# Side-chain swaps in a nanobody against a *Panagrellus redivivus* SCP domain-containing protein

An exposed helical glutamate, with charged neighbours on one side and aliphatic ones on the other, marks the nanobody's modelled site on the SCP domain-containing protein from *Panagrellus redivivus*. Every structure described here, like every gain, loss or lack of change, is computed rather than measured.

Target sequence: MADFNLEDFRAKMLKDINEIRVIHSAEPLAFDPEINSSAQAWAEKLAAAGKLLHRTDAKYGENLAFTTYIQGFDPVKLWYSEEPKANYTQLGQNANCFHFTQLVWKKSKHIGIGVAKSPNKAGWFIVADFDPPGNVLGTFAANVSPKTT

Starting nanobody: QVQLQESGGGLVQAGGSLRLSCAASGGTFDDYTMGWFRQAPGKEREFVAASLRYLNLSYYADSVRGRFTISRDNAKNTVYLEMNSLKPEDTAVYYCAAKDPLRLGLRRSEKYDFWGQGTQVTVSS

Modelled complex:
Amino acid sequence: MADFNLEDFRAKMLKDINEIRVIHSAEPLAFDPEINSSAQAWAEKLAAAGKLLHRTDAKYGENLAFTTYIQGFDPVKLWYSEEPKANYTQLGQNANCFHFTQLVWKKSKHIGIGVAKSPNKAGWFIVADFDPPGNVLGTFAANVSPKTT
Amino acid sequence: QVQLQESGGGLVQAGGSLRLSCAASGGTFDDYTMGWFRQAPGKEREFVAASLRYLNLSYYADSVRGRFTISRDNAKNTVYLEMNSLKPEDTAVYYCAAKDPLRLGLRRSEKYDFWGQGTQVTVSS
């Protein structure tokens, strides 16, 4: 496990997320140590359980990912792949783009990232938690802008 | 600090093509948003194209969309502007520039920190 570096993984994710946010007219996010610790604890819980589950306490907005191979895995690319599915006139309806809308949610200011390896599934769980939470019904148009063309 | 040098400008007939290059030294452009701007005599410097570090996303001014292509070659630390179907209105000095990817204002020249010296493109009828 000497090859995985959590802080490098966190830094790369934040840099990638913030570049996407700039494209969508959203200010950059910043890490919050308490949210980092919370996201890490949840990632460890998911790894122990061997499955993706959102928290039930709904304190943060949350994006989850799983991969069997962490080297070169890009959860930000995975979540952003939903952007072509977005209908900007109906963002809050049955759209399968809520990972994307959380990435670019204008009111979100802080992020925490957790990563944990599961001994049972031979894979990795990634948690990104956002504060304030995104995907609030009735506020999508104010918080999600189309990409710059 | 990164230093930028454009090349590939020249005289070309309308309808023709040119490829501009921008080589970086003193750092890698992997950490920057890279842009092309142009300035015709007596006019303000205007945005032409930009390439983001992440996902190779590309953006173009309306006046060049479909005719120009920006690309990167990370191994050569070089960004390119392929210009096709050139028009006399494309005549300008073309500048390569680099911006902190976290600063808003992709199309705004004042948001770019590093600039090349420029290369002249002249399109004759």

Residues are numbered sequentially along each chain, without an antibody numbering scheme. The glutamate is target E19, and all three nanobody CDR loops initially touch its helix. Each mutant is built on and compared with the working design, the best one up to that point.

## R103V

Binder R103, in CDR3, only grazes target V22. With valine in its place, the modelled interface fares about the same, and the swap is not kept. The mutant cannot be placed reliably on the target, so its contacts offer no explanation.

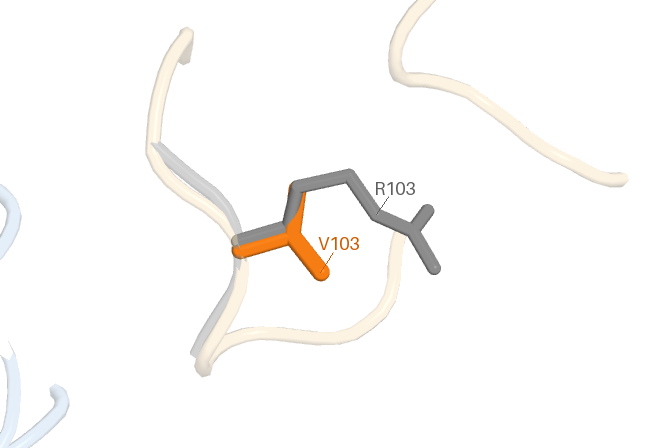
R103V, with the old side chain gray and the new one orange; target residues, blue in close-ups, are too distant to appear here. The close-ups each come from a single predicted structure, whose polar contacts are dashed; the text goes by what most predictions agree on, which may be fewer bonds.

## L106I

Binder L106, also in CDR3, makes marginal contact with target T148. The modelled interface improves, and this mutant becomes the working design. Isoleucine touches T148 just as lightly, while binder Y59 loses its packing against target I23. The contacts do not account for the gain.

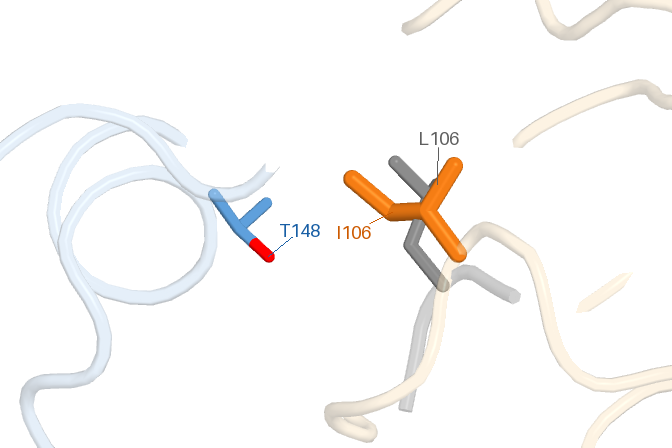
L106I beside target T148.

## D31G/Y54H

Binder D31 in CDR1 forms a salt bridge with target K15. Binder Y54 in CDR2 lies against target D16, E19, I20, D74 and V76, with hydrogen bonds to D74 and the K77 backbone and, through its own backbone, to E19.

The modelled interface deteriorates sharply, and the pair is dropped. No dependable pose emerges. Glycine removes a charge and histidine offers a smaller, more polar ring, so either could be responsible.

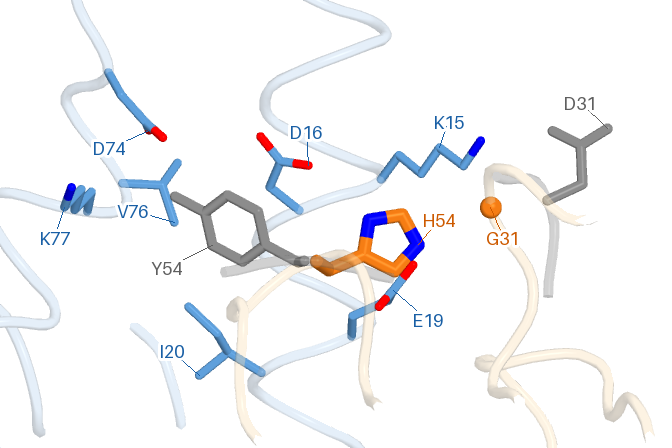
D31G/Y54H laid onto the earlier design's pose, with target K15, D16, E19, I20, D74, V76 and K77.

## P101I

In CDR3, binder P101 rests against target E19. Replacing it improves the modelled interface greatly, and the swap is carried forward.

I101 reaches both K15 and E19 of the target. Binder D30 gains a salt bridge and a backbone hydrogen bond to K15, and binder Y59 bonds to the target T148 backbone, although binder R53 and Y54 lose their packing against E19. Isoleucine probably covers the aliphatic stems of the charged side chains better, and removing proline may also let the loop settle differently.

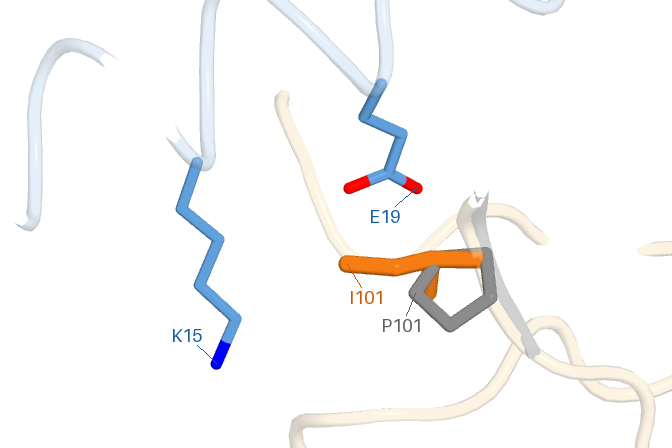
P101I with target K15 and E19.

## Y54F/I101L/R107L

Binder Y54 sits among target D16, I20, D74 and V76, binder I101 covers target K15 and E19, and binder R107 in CDR3 touches target T149 and hydrogen-bonds to its backbone. The modelled interface deteriorates, so the working design stands.

All the new side chains still pack on the target, but the hydrogen bonds from binder positions 54 and 107 disappear, as does that from Y59. Their combined loss is a plausible cause, though no single swap can be blamed.

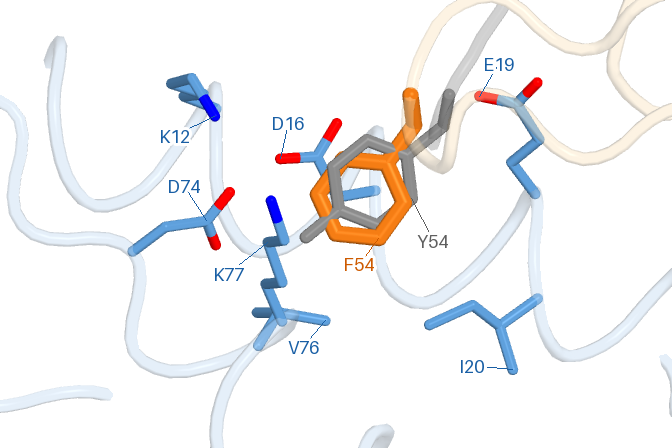
Y54F among target D16, E19, I20, D74, V76 and K77.

## Y54Q/L55Q

Binder Y54 contacts target I20, V76 and the acids around them, while its CDR2 neighbour L55 leans on target K77 and Y80. With glutamine at both positions, the modelled interface deteriorates severely, and neither swap is retained. The mutant's placement is uncertain. Flexible amides are probably poor substitutes for a ring and a leucine on these nonpolar surfaces.

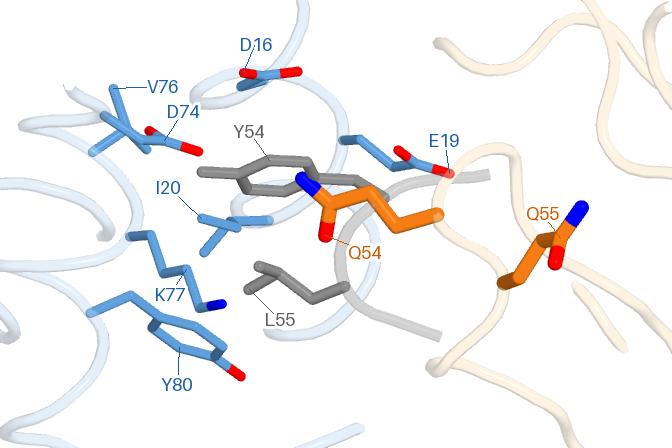
Y54Q/L55Q with target D16, E19, I20, D74, V76, K77 and Y80.

## S58A/D113A

Neither binder S58 in CDR2 nor binder D113 in CDR3 has a persistent target contact. The modelled interface improves, and both alanines join the working design. They make no lasting contact either, so any explanation, such as altered loop shape or reduced negative charge, is speculative.

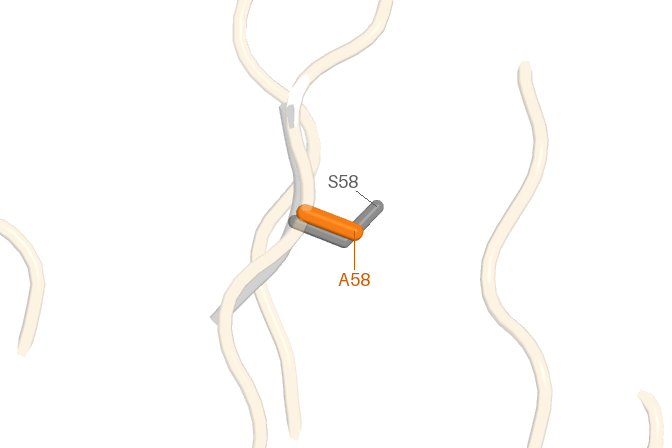
S58A, with no target residue near enough to draw.

## L52G/Y59M

In CDR2, binder L52 packs against target I23, and binder Y59 now only brushes target I23, K147 and T148. Together the swaps improve the modelled interface, and both are kept.

G52 scarcely reaches the target, but M59 packs against I23. Binder L57 gains contact with target I23 and Y80, and the binder A58 backbone bonds to target K147, while binder D30 loses its backbone bond to target K15. Reduced bulk may let CDR2 settle around I23, although the swaps' contributions cannot be separated.

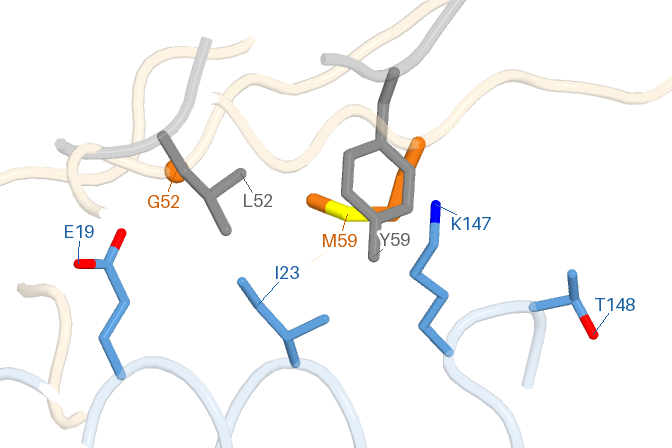
L52G/Y59M with target E19, I23, K147 and T148.

## R53Y/A58W

Binder R53 in CDR2 forms salt bridges with target D16 and E19 while lying against the like-charged K15. Binder A58 bonds through its backbone to target K147. A large deterioration of the modelled interface follows, and the mutant is set aside.

Y53 retains only a backbone hydrogen bond to E19, and W58 has no stable contact, though binder D30 regains its backbone bond to K15. Losing the positive charge opposite the acids is probably costly, and tryptophan may also displace the backbone from K147.

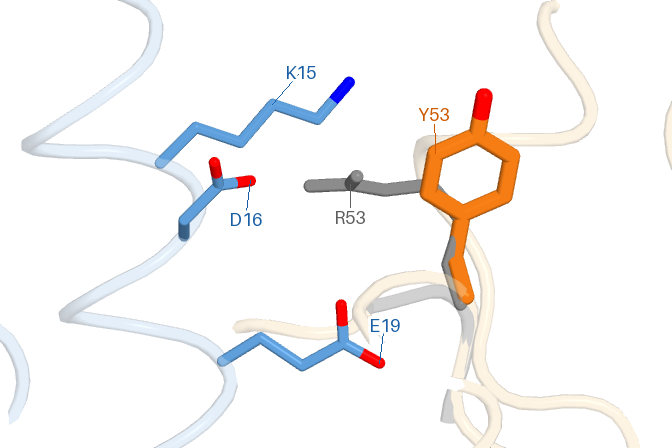
R53Y facing target K15, D16 and E19.

## G52L/Y54R

Binder G52 lies just within reach of target E19 and I23, and binder Y54 spans target I20 and V76 while bonding to D74. The modelled interface deteriorates markedly, leaving the working design unchanged. No trustworthy pose is found. Earlier designs accommodate leucine at position 52, so arginine is the likelier cause: its charge may not compensate for the missing ring, even beside acidic residues.

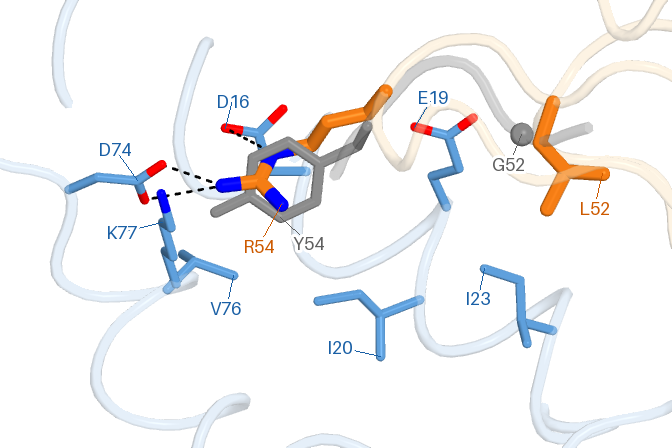
G52L/Y54R with target D16, E19, I20, I23, D74, V76 and K77.

## G52N/Y54H/A58V

Binder G52 skims target E19 and I23, binder Y54 occupies its niche by target I20 and V76, and binder A58 bonds to target K147. Here the modelled interface deteriorates steeply, and the swaps are discarded.

The nanobody adopts a different pose. Its N52 bonds to target S37, its H54 lies against target S37, Q40 and A41 and bonds to E44, and its V58 makes no consistent contact. The move probably reflects a poorer fit at the original site.

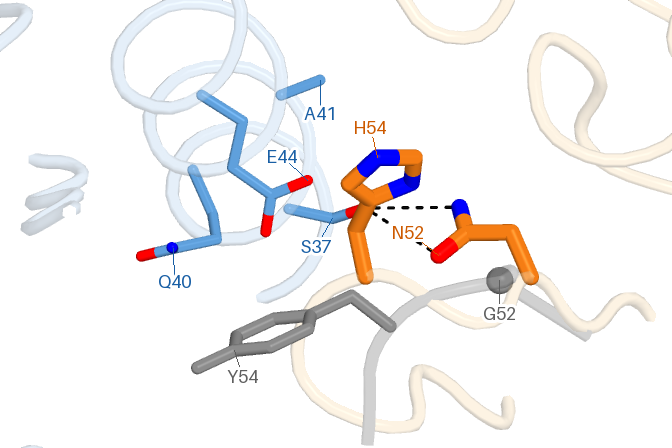
G52N and Y54H, with the old binder laid onto the mutant's pose beside target S37, Q40, A41 and E44.

## Y54L/L102I

Binder Y54 combines packing with hydrogen bonds to target E19, D74 and K77, and binder L102 in CDR3 contacts target N18 and P28. The pair makes the modelled interface deteriorate greatly and is not adopted. The mutant has no well-defined pose. Hydrophobicity alone may be insufficient at position 54, though altered branching at 102 could contribute.

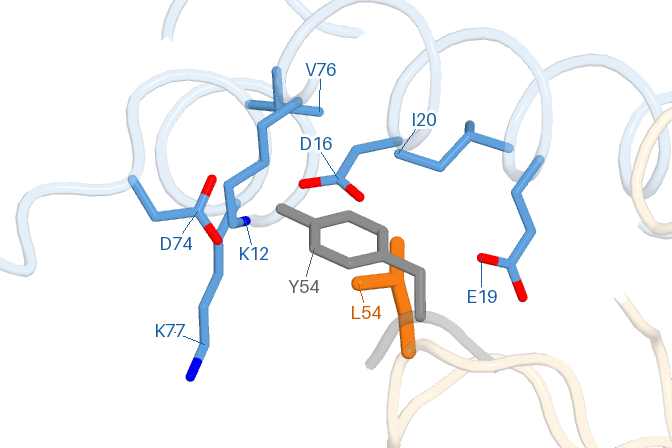
Y54L among target D16, E19, I20, D74, V76 and K77.

## N56G/R103V/R108K

Binder N56 in CDR2 and R108 in CDR3 lack steady target contacts, and binder R103 grazes target V22. The modelled interface improves, and all three swaps are carried forward.

The new residues engage the target no more than the old ones, but binder R53 regains packing against target E19. Glycine may ease the CDR2 backbone into that arrangement. R103V alone is neutral in the starting design, but its role in this combination is unresolved.

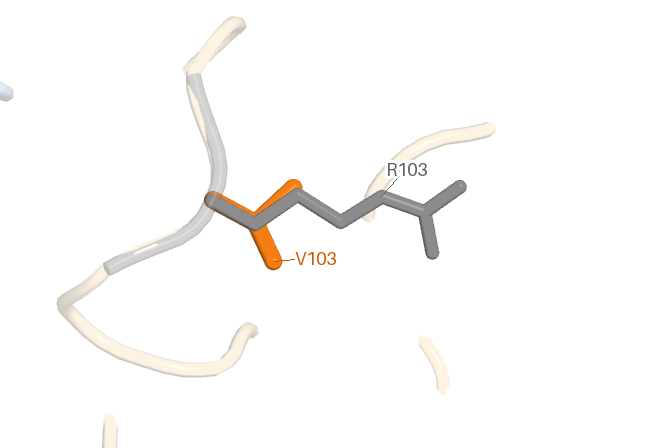
R103V, with no target residue within drawing distance.

## Y54F/R107N

The binder Y54 side chain hydrogen-bonds to target D74 and the K77 backbone, while binder R107 bonds to the backbone of target T148 and T149. The modelled interface holds roughly level, and the working design stays.

F54 loses the hydroxyl's bonds but packs against target D16, I20, V76 and K77 and keeps its backbone bond to E19. N107 still bonds to the T149 backbone. Binder F47, M59 and I106 gain packing on the target's C-terminal threonines, while some packing on target E19, V22 and Y80 is lost. The ring seems to matter more than its hydroxyl, although the new contacts may mask a cost.

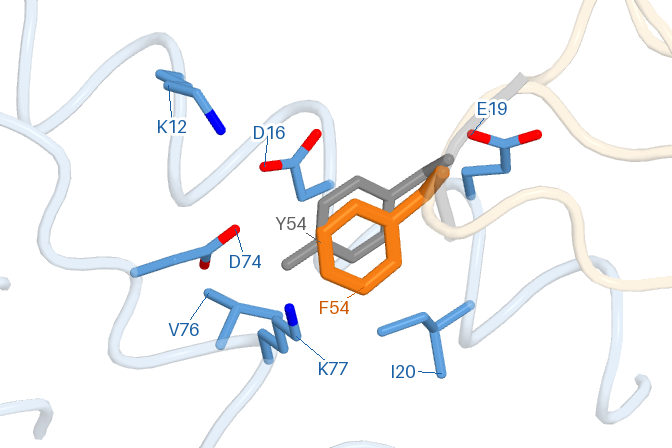
Y54F with target D16, E19, I20, D74, V76 and K77.

## Y54N/M59Y

Binder Y54 covers target I20 and V76, and binder M59 rests on target I23. The modelled interface deteriorates heavily, and both swaps are rejected. The mutant cannot be positioned with confidence. Asparagine is probably too small and polar to replace the ring, and restoring tyrosine at 59 may also disturb packing around I23.

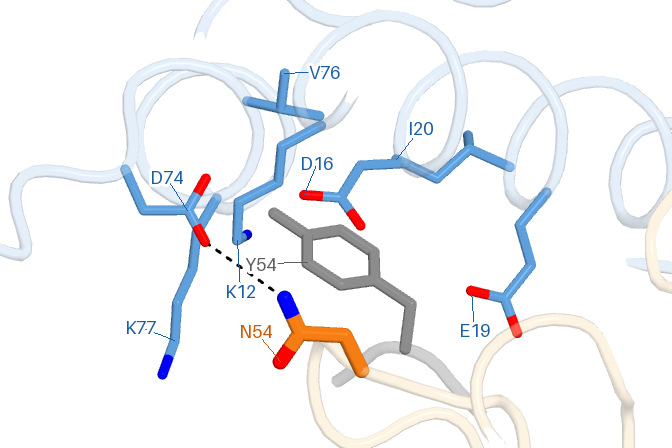
Y54N among target D16, E19, I20, D74, V76 and K77.

## D31L/L102F/L104I

Binder D31 pairs with target K15. In CDR3, binder L102 touches target N18 and P28, and binder L104 touches target V22, S25 and E27. The result is a severe deterioration of the modelled interface, and nothing is kept.

L31 touches K15 without a salt bridge, F102 trades P28 for K15, and I104 trades S25 for target A26. Binder R53, A58 and M59 also lose contacts. The missing charge pair and the reshaped CDR3 side chains may together unseat CDR2.

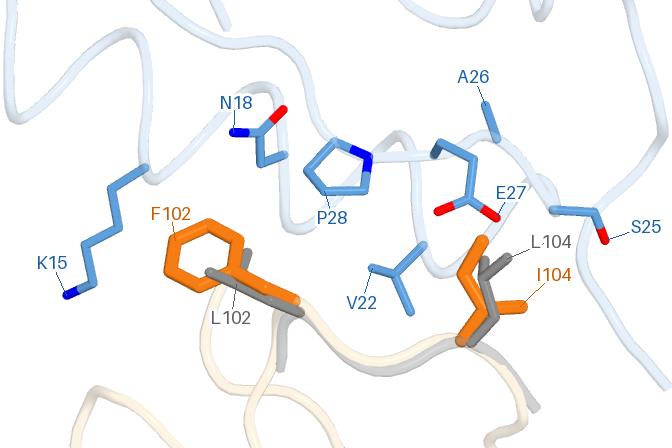
L102F and L104I with target K15, N18, V22, S25, A26, E27 and P28.

## G52L/L104I/R107K

Binder G52 has faint contact with target E19, binder L104 lies over target V22, S25 and E27, and binder R107 bonds to the backbone of target T148 and T149. The modelled interface deteriorates, and the working design is retained.

L52 packs against target E19 and I23, but binder R53, L55 and L57 lose packing, suggesting that leucine crowds its own loop. I104 adds target A26, and K107 bonds to T149 but no longer to T148. The individual effects remain unresolved.

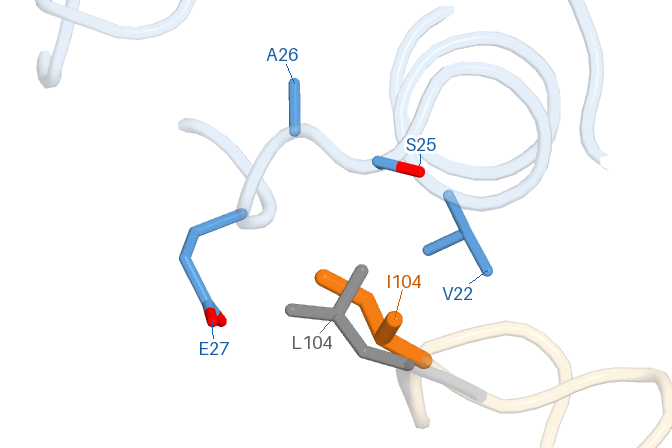
L104I with target V22, S25, A26 and E27.

## M59Q

Binder M59 lies against target I23. Glutamine causes the modelled interface to deteriorate, so methionine remains. Q59 hardly reaches I23, the bond from binder A58 to target K147 disappears, and binder R53 and I101 lose packing against target E19. Since the side chains are similar in length, the amide's polarity is the likely mismatch with this hydrophobic spot.

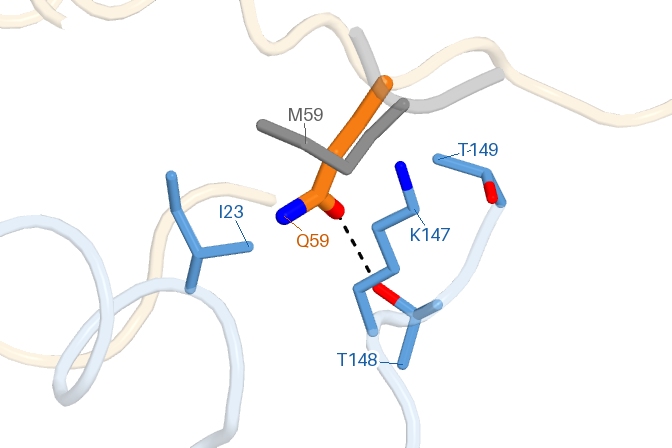
M59Q with target I23, K147, T148 and T149.

## The final design and what the target favors

The best design overall is L52G/N56G/S58A/Y59M/P101I/R103V/L106I/R108K/D113A. Its modelled interface is greatly improved over the start and is predicted with confidence.

Final nanobody: QVQLQESGGGLVQAGGSLRLSCAASGGTFDDYTMGWFRQAPGKEREFVAASGRYLGLAMYADSVRGRFTISRDNAKNTVYLEMNSLKPEDTAVYYCAAKDILVLGIRKSEKYAFWGQGTQVTVSS

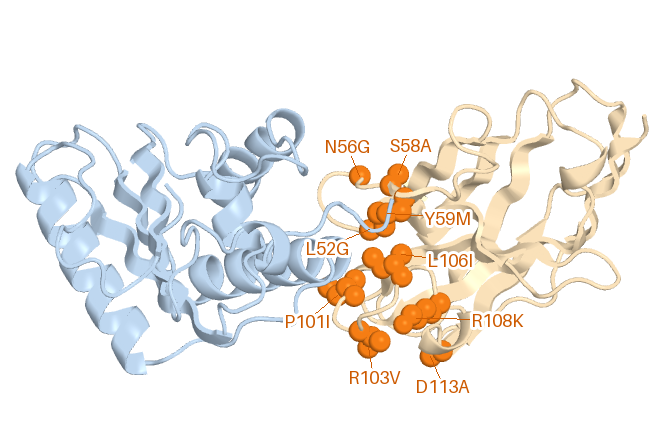
The final complex, with the target pale blue, the binder pale orange and side chains that differ from the start as orange spheres.

The predictions favor a six-membered aromatic ring at binder position 54, against target I20 and V76. Tyrosine adds hydrogen bonds, and phenylalanine is tolerated in one combination. Every mutant with histidine, glutamine, arginine, leucine or asparagine there fares far worse, though each carries other swaps. Nearby, the favored charges are complementary: binder R53 opposite target D16 and E19, and binder D30 and D31 opposite target K15.

Nonpolar side chains carry much of the remaining modelled interface. Single swaps support isoleucine over proline at binder position 101, isoleucine over leucine at 106, and methionine over glutamine at 59. In the final pose, binder L57, M59 and I106 gather around target I23, while binder leucines 55, 102 and 104 cover adjoining surfaces. Small residues at binder positions 52 and 58 appear to suit this arrangement, as does a hydrogen-bond donor at 107 facing the target's C-terminal backbone. The predictions argue against losing the ring at 54, removing the charges at 31 or 53, adding bulk at 52 or 58, or placing a polar amide at 59.